The target was the enamine deaminase RidA, an enzyme that clears reactive enamine and imine intermediates, and the starting design was a 79-residue minibinder. All structures and binding effects described here were calculated; none was measured in an experiment.

Target sequence: MSIKFCNPKNVPMPAAGYSNLAIIPANRRLLVLAGQIGNIMNGDILDGIEAQYHQALDNINSIVLSEGGTFKDVARITIFLTEKPDNALIKKSNKHYFSEQPPAMSWIYVSELFRPDVKVEIEAIAAVN

Starting design: GRLRVRGHDFDLEAFADADGRSRLEVEADDRTKVSASLLFKDEDGDPVFNLRVIAKNNKLLFIVDVDRDGRILERTDVD

Predicted starting complex, target first:
Amino acid sequence: MSIKFCNPKNVPMPAAGYSNLAIIPANRRLLVLAGQIGNIMNGDILDGIEAQYHQALDNINSIVLSEGGTFKDVARITIFLTEKPDNALIKKSNKHYFSEQPPAMSWIYVSELFRPDVKVEIEAIAAVN
Amino acid sequence: GRLRVRGHDFDLEAFADADGRSRLEVEADDRTKVSASLLFKDEDGDPVFNLRVIAKNNKLLFIVDVDRDGRILERTDVD
């Protein structure tokens, strides 16, 4: 049984491409991910916040796949950014990973992350069988 | 398989690892690096891989989604 994503009628509709609510069915294994950054397997961090954003989503996808899930099983992500990205590129990255029903989300600008070259960090909660 | 995109050649080999998970090994030319990952499996169990093609200075150049045979399903130019 999959996560149900919905926008309850008693609250305003989302202001962007996220869901207001993700409902996790009973008896699912909860996956609590460390914040993912824009690094590839050799440890290199990609240049530019948009590339890092795409790579961080890919790292989340890979973790969820390792436990038998897909990105549909990501209930929420929290996105921390150090600068404003190009929205068109962000939307393309989201289209690569998100299903028609996007996760619950928070989009937060911060002054810095744990290293100066890290421009984005994304934590996620997923639920799989 | 073999893939040529934007003047770059890639040798691709899809396989299942010890846990039965789909993986794609990619050999890029000496001008680029490639990071490859499973994007999803479709209803028939066929994998779709996302390839990030990266310059030596870690600048992302383009993204291609490919099937197990290296056929391009989608390309996004980033640079």

In its modelled pose, the starting design lay across two helical stretches of the target, Ala51 to Leu65 and Leu89 to Tyr97, and the loop from Ile40 to Asp47. Strand 4 of the binder ran through the middle. There Ser35 rested on target Ile40, Ser37 hydrogen-bonded to Asp58, Leu38 packed against Leu65, and Leu39 packed against His96 and Tyr97. The backbones of Leu38 and Leu39 both hydrogen-bonded to Asn61. On strand 5, Arg52 formed a salt bridge with Asp58 and a hydrogen bond to Gln55, while Ile54 covered Ile40 and Leu46. Asn58 and Leu60, in the following loop, met Asp44, Leu46 and Asp47, and Ala51, respectively. On strand 6, Ile63 sat against His54 and Asp65 hydrogen-bonded to His96. This design was the first reference.

## Mutant 1: Ser35→Tyr + Ser37→Asp

The double mutant Ser35→Tyr + Ser37→Asp was predicted to be strongly deleterious, and the model no longer settled on a pose it could trust. In the reference, Ser35 touched target Ile40 and Ser37 hydrogen-bonded to target Asp58. Asp37 would bring a negative charge towards the negative Asp58, a likely source of repulsion, although the share due to Tyr35 cannot be separated. The starting design remained the reference.

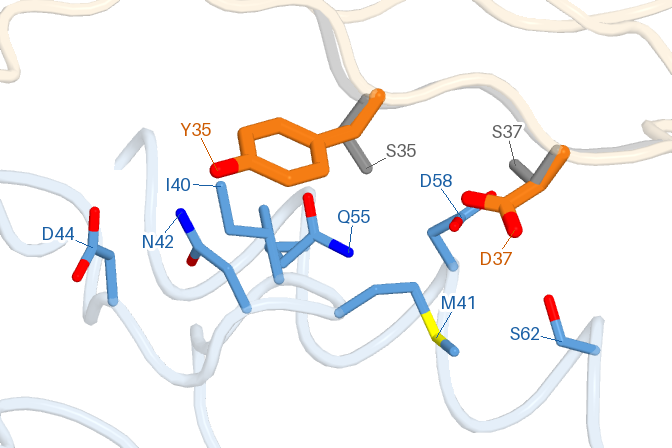
Ser35→Tyr and Ser37→Asp laid onto the earlier design's pose, with the old side chains in gray, the new ones in orange and target residues, including Ile40, Asp44 and Asp58, in blue. These views use one predicted model apiece and draw its polar contacts as dashes; some don't hold up in repeat predictions, and the text doesn't count them.

## Mutant 2: Leu38→Met + Ile63→Ser

Combining Leu38→Met with Ile63→Ser made the design much less likely to bind, by the model, and again left no reliable pose. Leu38 had packed against target Leu65, and Ile63 against target His54. Methionine is still hydrophobic, whereas serine is small and polar, so the lost hydrophobic surface at position 63 may have mattered more. The two mutations were not tested apart, and the reference did not change.

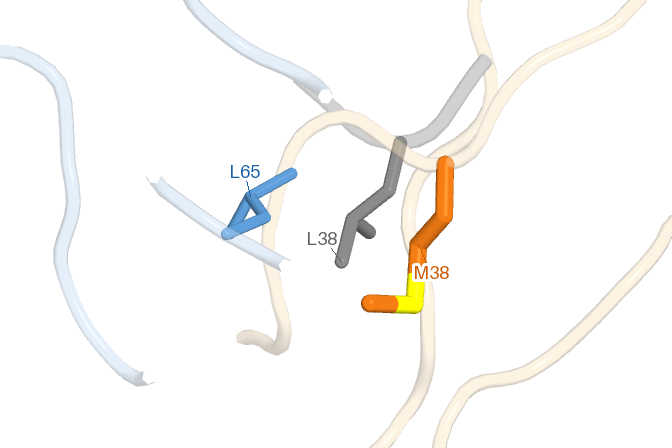
Close-up of Leu38→Met beside target Leu65.

## Mutant 3: Leu39→Ile + Leu60→Ala

With Leu39→Ile and Leu60→Ala together, the outcome was predicted to be strongly deleterious, with the binding pose lost. Leu39 had lain against target His96 and Tyr97, and Leu60 against target Ala51. Alanine offers far less hydrophobic surface than leucine, which may have weakened the contact with Ala51, but the effect of Ile39 could not be told apart from it. The starting design was kept.

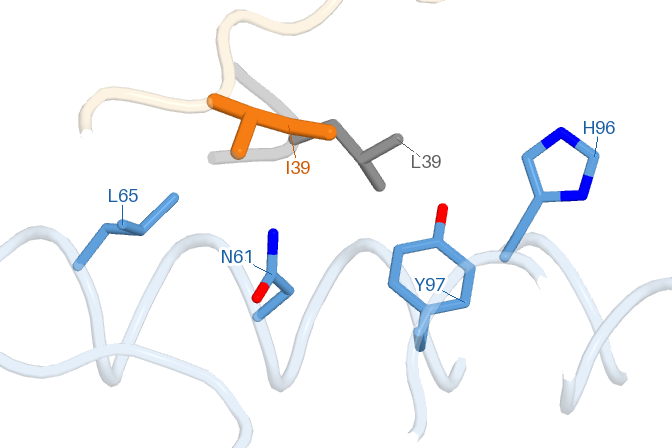
Leu39→Ile laid onto the earlier design's pose, near target Asn61, Leu65, His96 and Tyr97.

## Mutant 4: Asn58→Leu

The single mutation Asn58→Leu was also predicted to be strongly deleterious, and no trustworthy pose emerged. Asn58 sat in a loop against target Asp44 and Leu46, and its backbone hydrogen-bonded with that of Asp47. The surroundings are mixed: leucine should suit Leu46 but cannot offer a polar side chain to Asp44. Without a dependable pose, the contacts do not settle the cause. The reference stood.

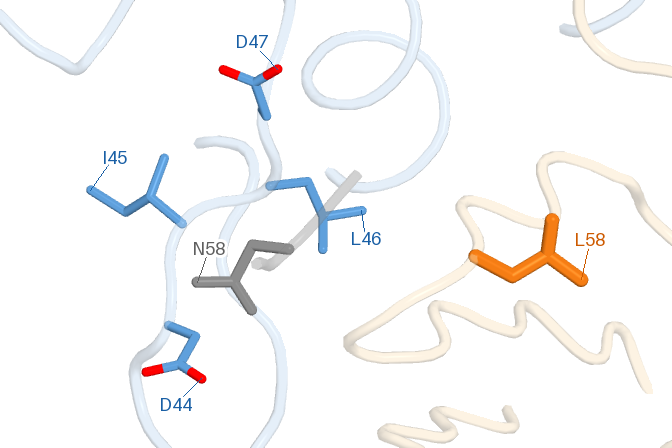
Asn58→Leu laid onto the earlier design's pose, near target Asp44, Ile45, Leu46 and Asp47.

## Mutant 5: Asn57→Ser

Asn57→Ser, made alone, was predicted to be beneficial. The contacts do not show why: both the old and the new side chain only grazed target Asp47, and elsewhere binder Arg21 lost its packing against target Ser66. The gain was therefore credited to the mutation but left unexplained. The Ser57 design became the new reference.

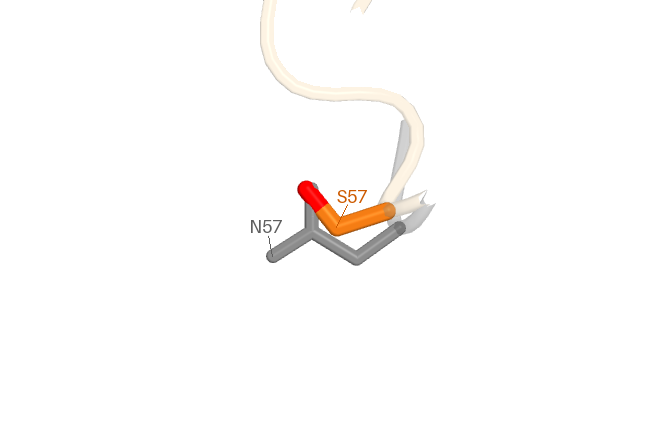
Close-up of Asn57→Ser, with no target residue near enough to be drawn.

## Mutant 6: Ala16→Arg + Val78→Phe

Ala16→Arg + Val78→Phe was more likely to bind than the reference, by the model. Position 16 had no steady contact with the target before or after. Val78, near the binder's C-terminal end, had none either, but Phe78 packed against target His54 and Leu89. Nearby, Thr76 came to rest on Lys92, while Asn50 lost a hydrogen bond to Tyr97. The larger aromatic side chain plausibly helped by covering more of the target, though Arg16 was never tested without it. Both mutations were carried forward.

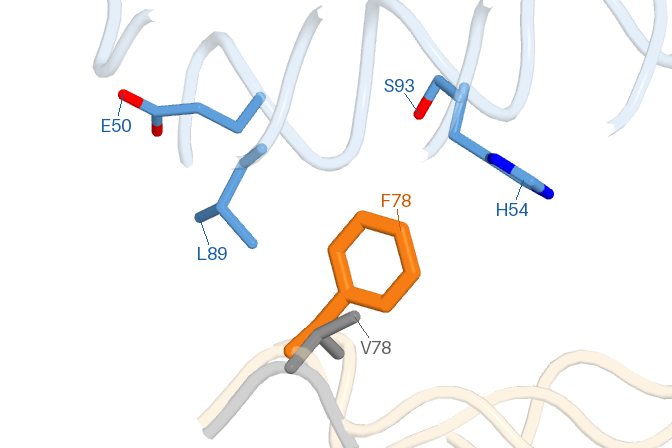
Close-up of Val78→Phe near target Glu50, His54, Leu89 and Ser93.

## Mutant 7: Ser37→Gly + Asn58→Leu + Lys59→Val

The triple mutant Ser37→Gly + Asn58→Leu + Lys59→Val was predicted to be deleterious. Leu58 kept every contact listed for Asn58: packing against target Asp44 and Leu46, and the backbone hydrogen bond with Asp47. Val59 even gained packing against Asp47. Gly37, however, has no side chain with which to hold Asp58, and that lost hydrogen bond is the likeliest reason, though not an isolated one. The reference was unchanged.

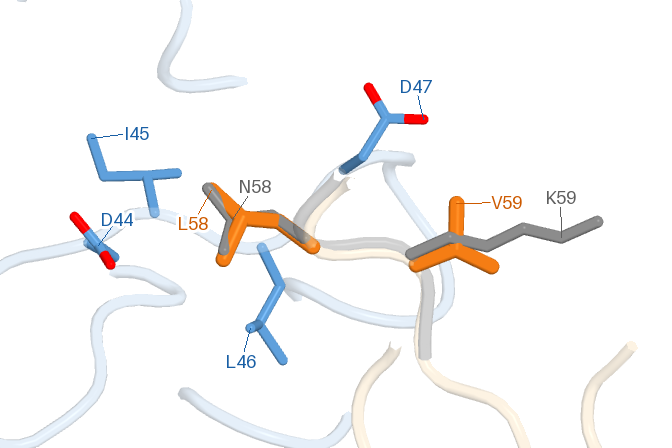
Close-up of Asn58→Leu and Lys59→Val near target Asp44, Ile45, Leu46 and Asp47.

## Mutant 8: Ser35→Gly + Asn58→Ser

Ser35→Gly together with Asn58→Ser was less likely to bind, by the model. Gly35 gave up the contact with target Ile40. Ser58 still met Leu46 and kept the backbone hydrogen bond with Asp47, but no longer reached Asp44, and Arg52 lost its packing against His54. Both replacements were smaller than the originals, so reduced contact probably contributed. The reference stayed in place.

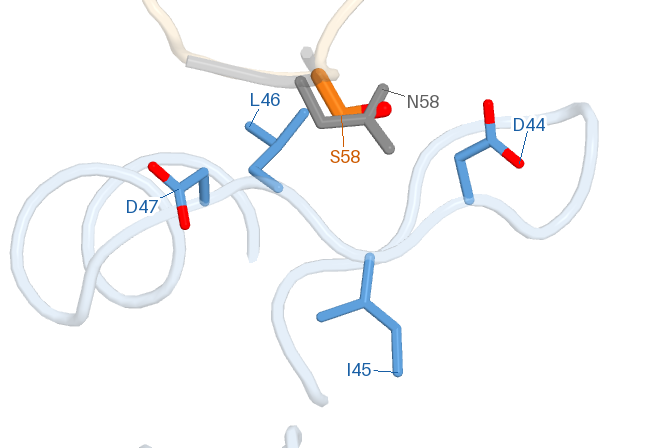
Close-up of Asn58→Ser near target Asp44, Ile45, Leu46 and Asp47.

## Mutant 9: Arg52→Asp + Asp65→Glu + Thr76→Glu

Arg52→Asp + Asp65→Glu + Thr76→Glu was predicted to be deleterious overall, despite several new contacts. Glu65 kept the hydrogen bond to target His96 and also packed against it, and Glu76 formed a salt bridge with target Lys92. Leu60 reached His54, and the backbone of Asp77 hydrogen-bonded to Lys92. At position 52, the salt bridge with Asp58 and the hydrogen bond to Gln55 disappeared, leaving only a hydrogen bond to His54. Asp52 also set a negative charge close to Asp58, and this reversal probably outweighed the gains. None of the three mutations was kept.

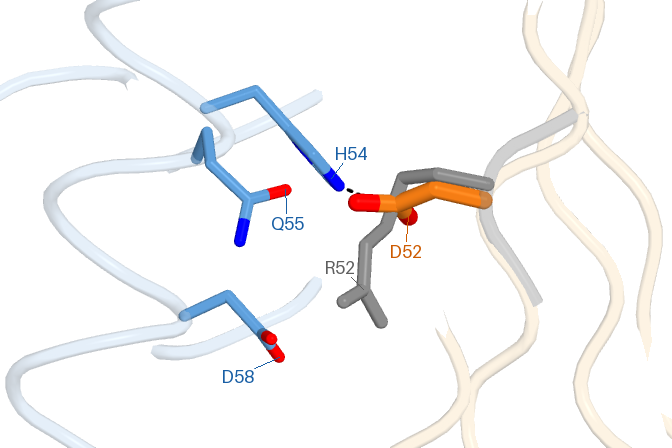
Close-up of Arg52→Asp near target His54, Gln55 and Asp58.

## Mutant 10: Leu39→Tyr + Ile54→Leu

Leu39→Tyr + Ile54→Leu was predicted to be beneficial. Tyr39 preserved the backbone hydrogen bond to target Asn61 and the packing against His96 and Tyr97, and its side chain added a hydrogen bond to the backbone of His96. Leu54 kept Leu46 but let go of Ile40. Elsewhere, Asn58 hydrogen-bonded to Asp44, the Asp77 backbone to Lys92, and Phe78 spread onto Lys92. Tyrosine's mix of aromatic surface and a polar group probably suited this spot, although Leu54 arrived with it. The pair entered the reference.

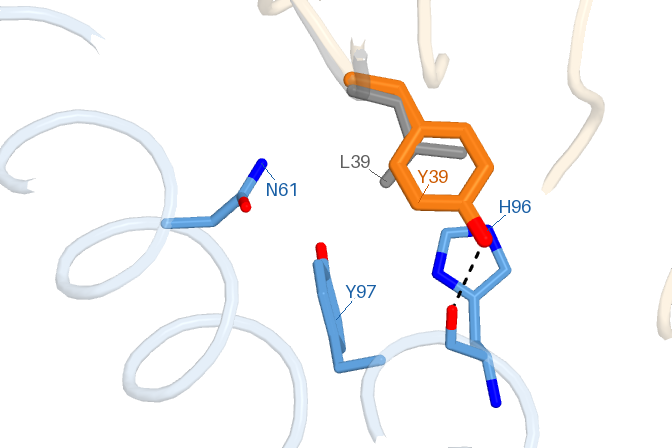
Close-up of Leu39→Tyr near target Asn61, His96 and Tyr97.

## Mutant 11: Ser37→Leu + Asn50→Ser

In the new background, Ser37→Leu + Asn50→Ser was predicted to be strongly deleterious, and the pose became unreliable. Ser37 had hydrogen-bonded to target Asp58, while Asn50 had both hydrogen-bonded to and packed against target His96. Leucine cannot replace the polar contact with the charged Asp58, a probable part of the problem, but the loss at position 50 may also have counted. The reference was retained.

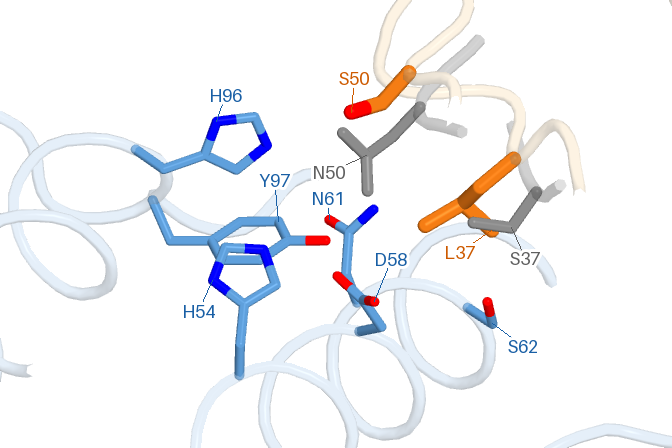
Close-up of Ser37→Leu and Asn50→Ser, with target residues including Asp58, Asn61, His96 and Tyr97.

## Mutant 12: Asn50→Ser + Asn58→Leu

Asn50→Ser + Asn58→Leu was more likely to bind, by the model. Ser50 kept only a marginal contact with target His96. Leu58 lost the side-chain hydrogen bond to target Asp44 but packed against it, stayed on Leu46 and held the backbone hydrogen bond with Asp47. The hydrophobic match with Leu46 may have helped. Even so, Leu58 had appeared in two unfavorable mutants, so its value seemed to depend on the surrounding sequence, and the partner mutation may have contributed. Both changes joined the reference.

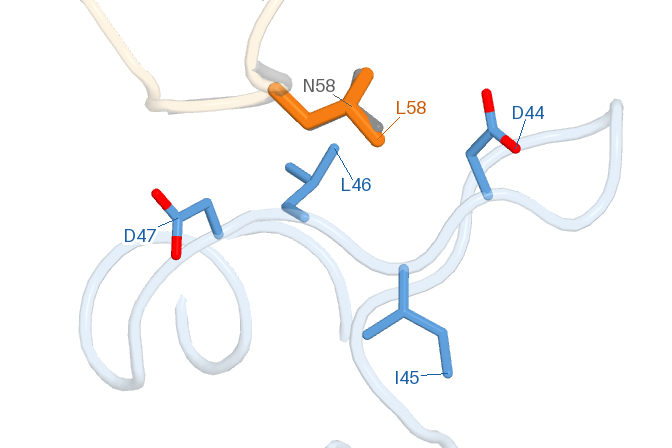
Close-up of Asn58→Leu near target Asp44, Ile45, Leu46 and Asp47.

## Mutant 13: Gly1→Ala

Gly1→Ala was predicted to be neutral. The first residue had no steady contact with the target, and alanine made none, which fits the absence of an effect. The reference kept Gly1.

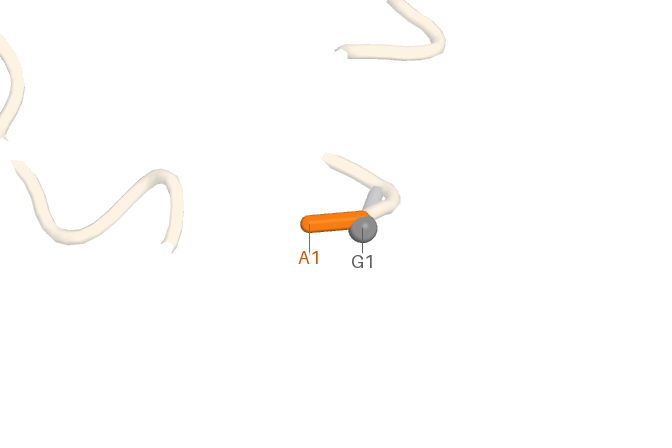
Close-up of Gly1→Ala, with no target residue near enough to be drawn.

## Mutant 14: Thr32→Val + Lys59→Arg + Thr76→Val

The triple mutant Thr32→Val + Lys59→Arg + Thr76→Val was predicted to be beneficial. Its contacts hardly differed from before: position 32 had none, position 59 remained at the fringe of target Asp47, and Val76 packed against target Lys92 as Thr76 had. Arginine did preserve the positive charge near Asp47, but nothing in the interface accounts for the improvement or assigns it to one mutation. All three were carried forward.

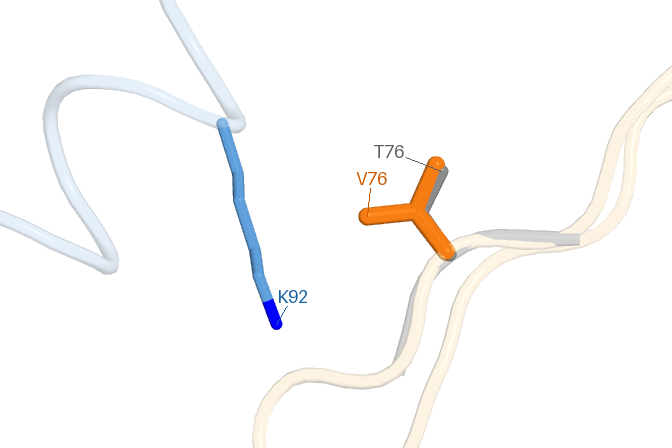
Close-up of Thr76→Val beside target Lys92.

## Mutant 15: Leu58→Met + Ile63→Lys

Leu58→Met + Ile63→Lys was predicted to be strongly deleterious. Met58 held all of Leu58's contacts and added target Ile40. Lys63 hydrogen-bonded to and packed against His96 but abandoned His54, and Asp65 lost both its hydrogen bond to His96 and its packing there. New contacts from Tyr39 to His96 and from Arg52 to Gln55 did not compensate. Replacing a hydrophobic side chain with a charged one at position 63 is the more likely cause. The reference was not updated.

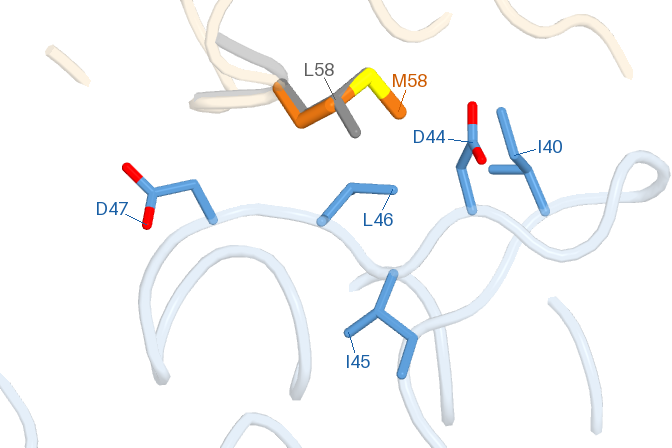
Close-up of Leu58→Met near target Ile40, Asp44, Ile45, Leu46 and Asp47.

## Mutant 16: Tyr39→Lys + Leu54→Ala

Tyr39→Lys + Leu54→Ala made binding much less likely, by the model. Lys39 retained the hydrogen bonds to target Asn61 and to the backbone of His96, along with packing against His96, but lost Tyr97. Ala54 no longer touched Leu46. With the hydrogen bonds intact, the loss of aromatic and hydrophobic surface is the plausible reason, shared in unknown proportion between the two positions. The reference held.

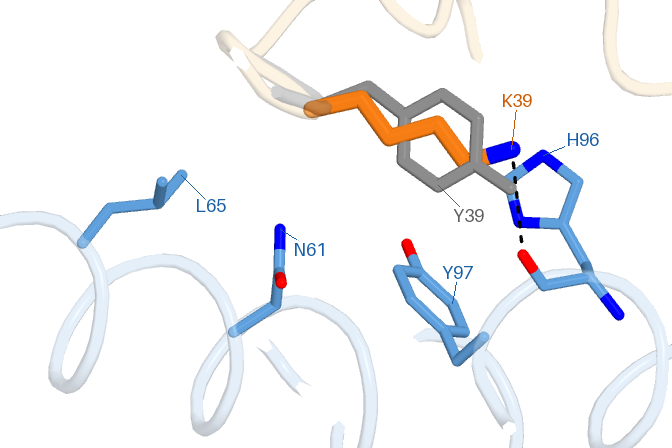
Close-up of Tyr39→Lys near target Asn61, Leu65, His96 and Tyr97.

## Mutant 17: Asp77→Val

Asp77→Val, tested alone, was predicted to be deleterious. The backbone hydrogen bond from position 77 to target Lys92 survived, but neighboring Phe78 lost its packing against Lys92. That loss may explain the result, which would make the effect of the mutation an indirect one. Asp77 was retained.

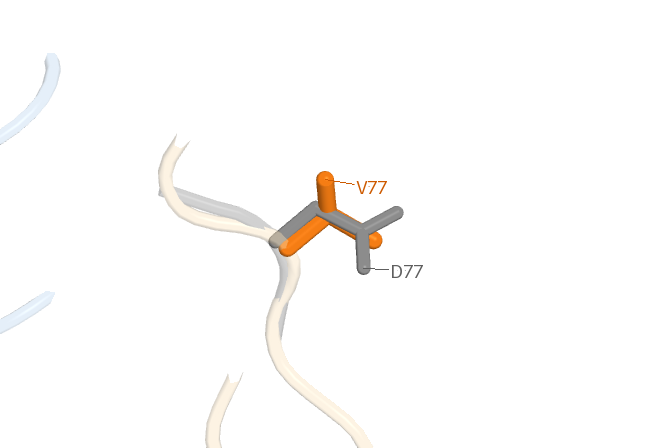
Close-up of Asp77→Val, with no target residue near enough to be drawn.

## The final design

The best design overall was the reference established by mutant 14. It carried ten mutations and was predicted to bind far better than the starting design, with a confidently modelled interface.

Final design: GRLRVRGHDFDLEAFRDADGRSRLEVEADDRVKVSASLYFKDEDGDPVFSLRVLAKSLRLLFIVDVDRDGRILERVDFD

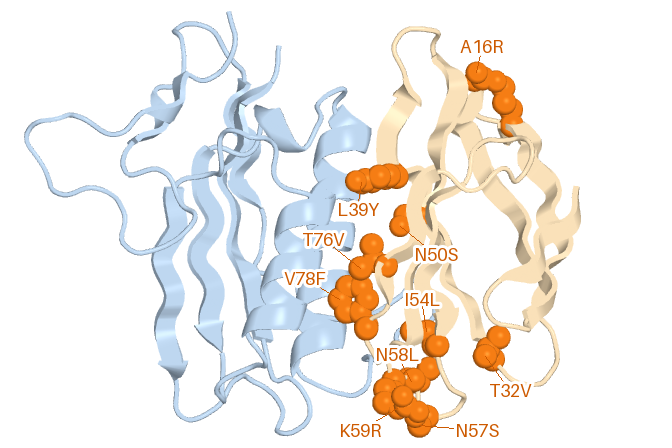
The whole final complex, with the target in pale blue, the binder in pale orange and the side chains that differ from the start shown as orange spheres.

## What this target wants from a binder

The predictions favored a strand 4 that presented a small polar residue at position 37, where serine hydrogen-bonded to target Asp58. Aspartate, glycine and leucine all appeared there in unfavorable mutants, though always with other mutations. Position 39 favored tyrosine, which combined packing against His96 and Tyr97 with a hydrogen bond to the His96 backbone; isoleucine and lysine fared poorly in combinations. Serine at position 35 was better kept than replaced by tyrosine or glycine, with the same reservation.

Arg52 faced Asp58 and Gln55, where a positive charge made sense and a negative one should be avoided. Asp65 served His96; glutamate made similar contacts, but only in an unfavorable triple mutant.

Around these polar contacts, the predictions favored hydrophobic side chains: leucine at 54 against Leu46, leucine at 60 against Ala51 and His54, isoleucine at 63 against His54 and His96, and phenylalanine at 78 across His54, Leu89 and Lys92. Cutting these down to alanine or serine, or placing a lysine at 63, coincided with large predicted losses. Leucine at 58 belonged to the best design but failed alone in the starting one, so it should be judged in context.

Asp77 was best left alone. Finally, the gains from Ser57 and from the Val32, Arg59 and Val76 set had no visible explanation at the interface, a reminder that contacts alone do not account for every predicted improvement.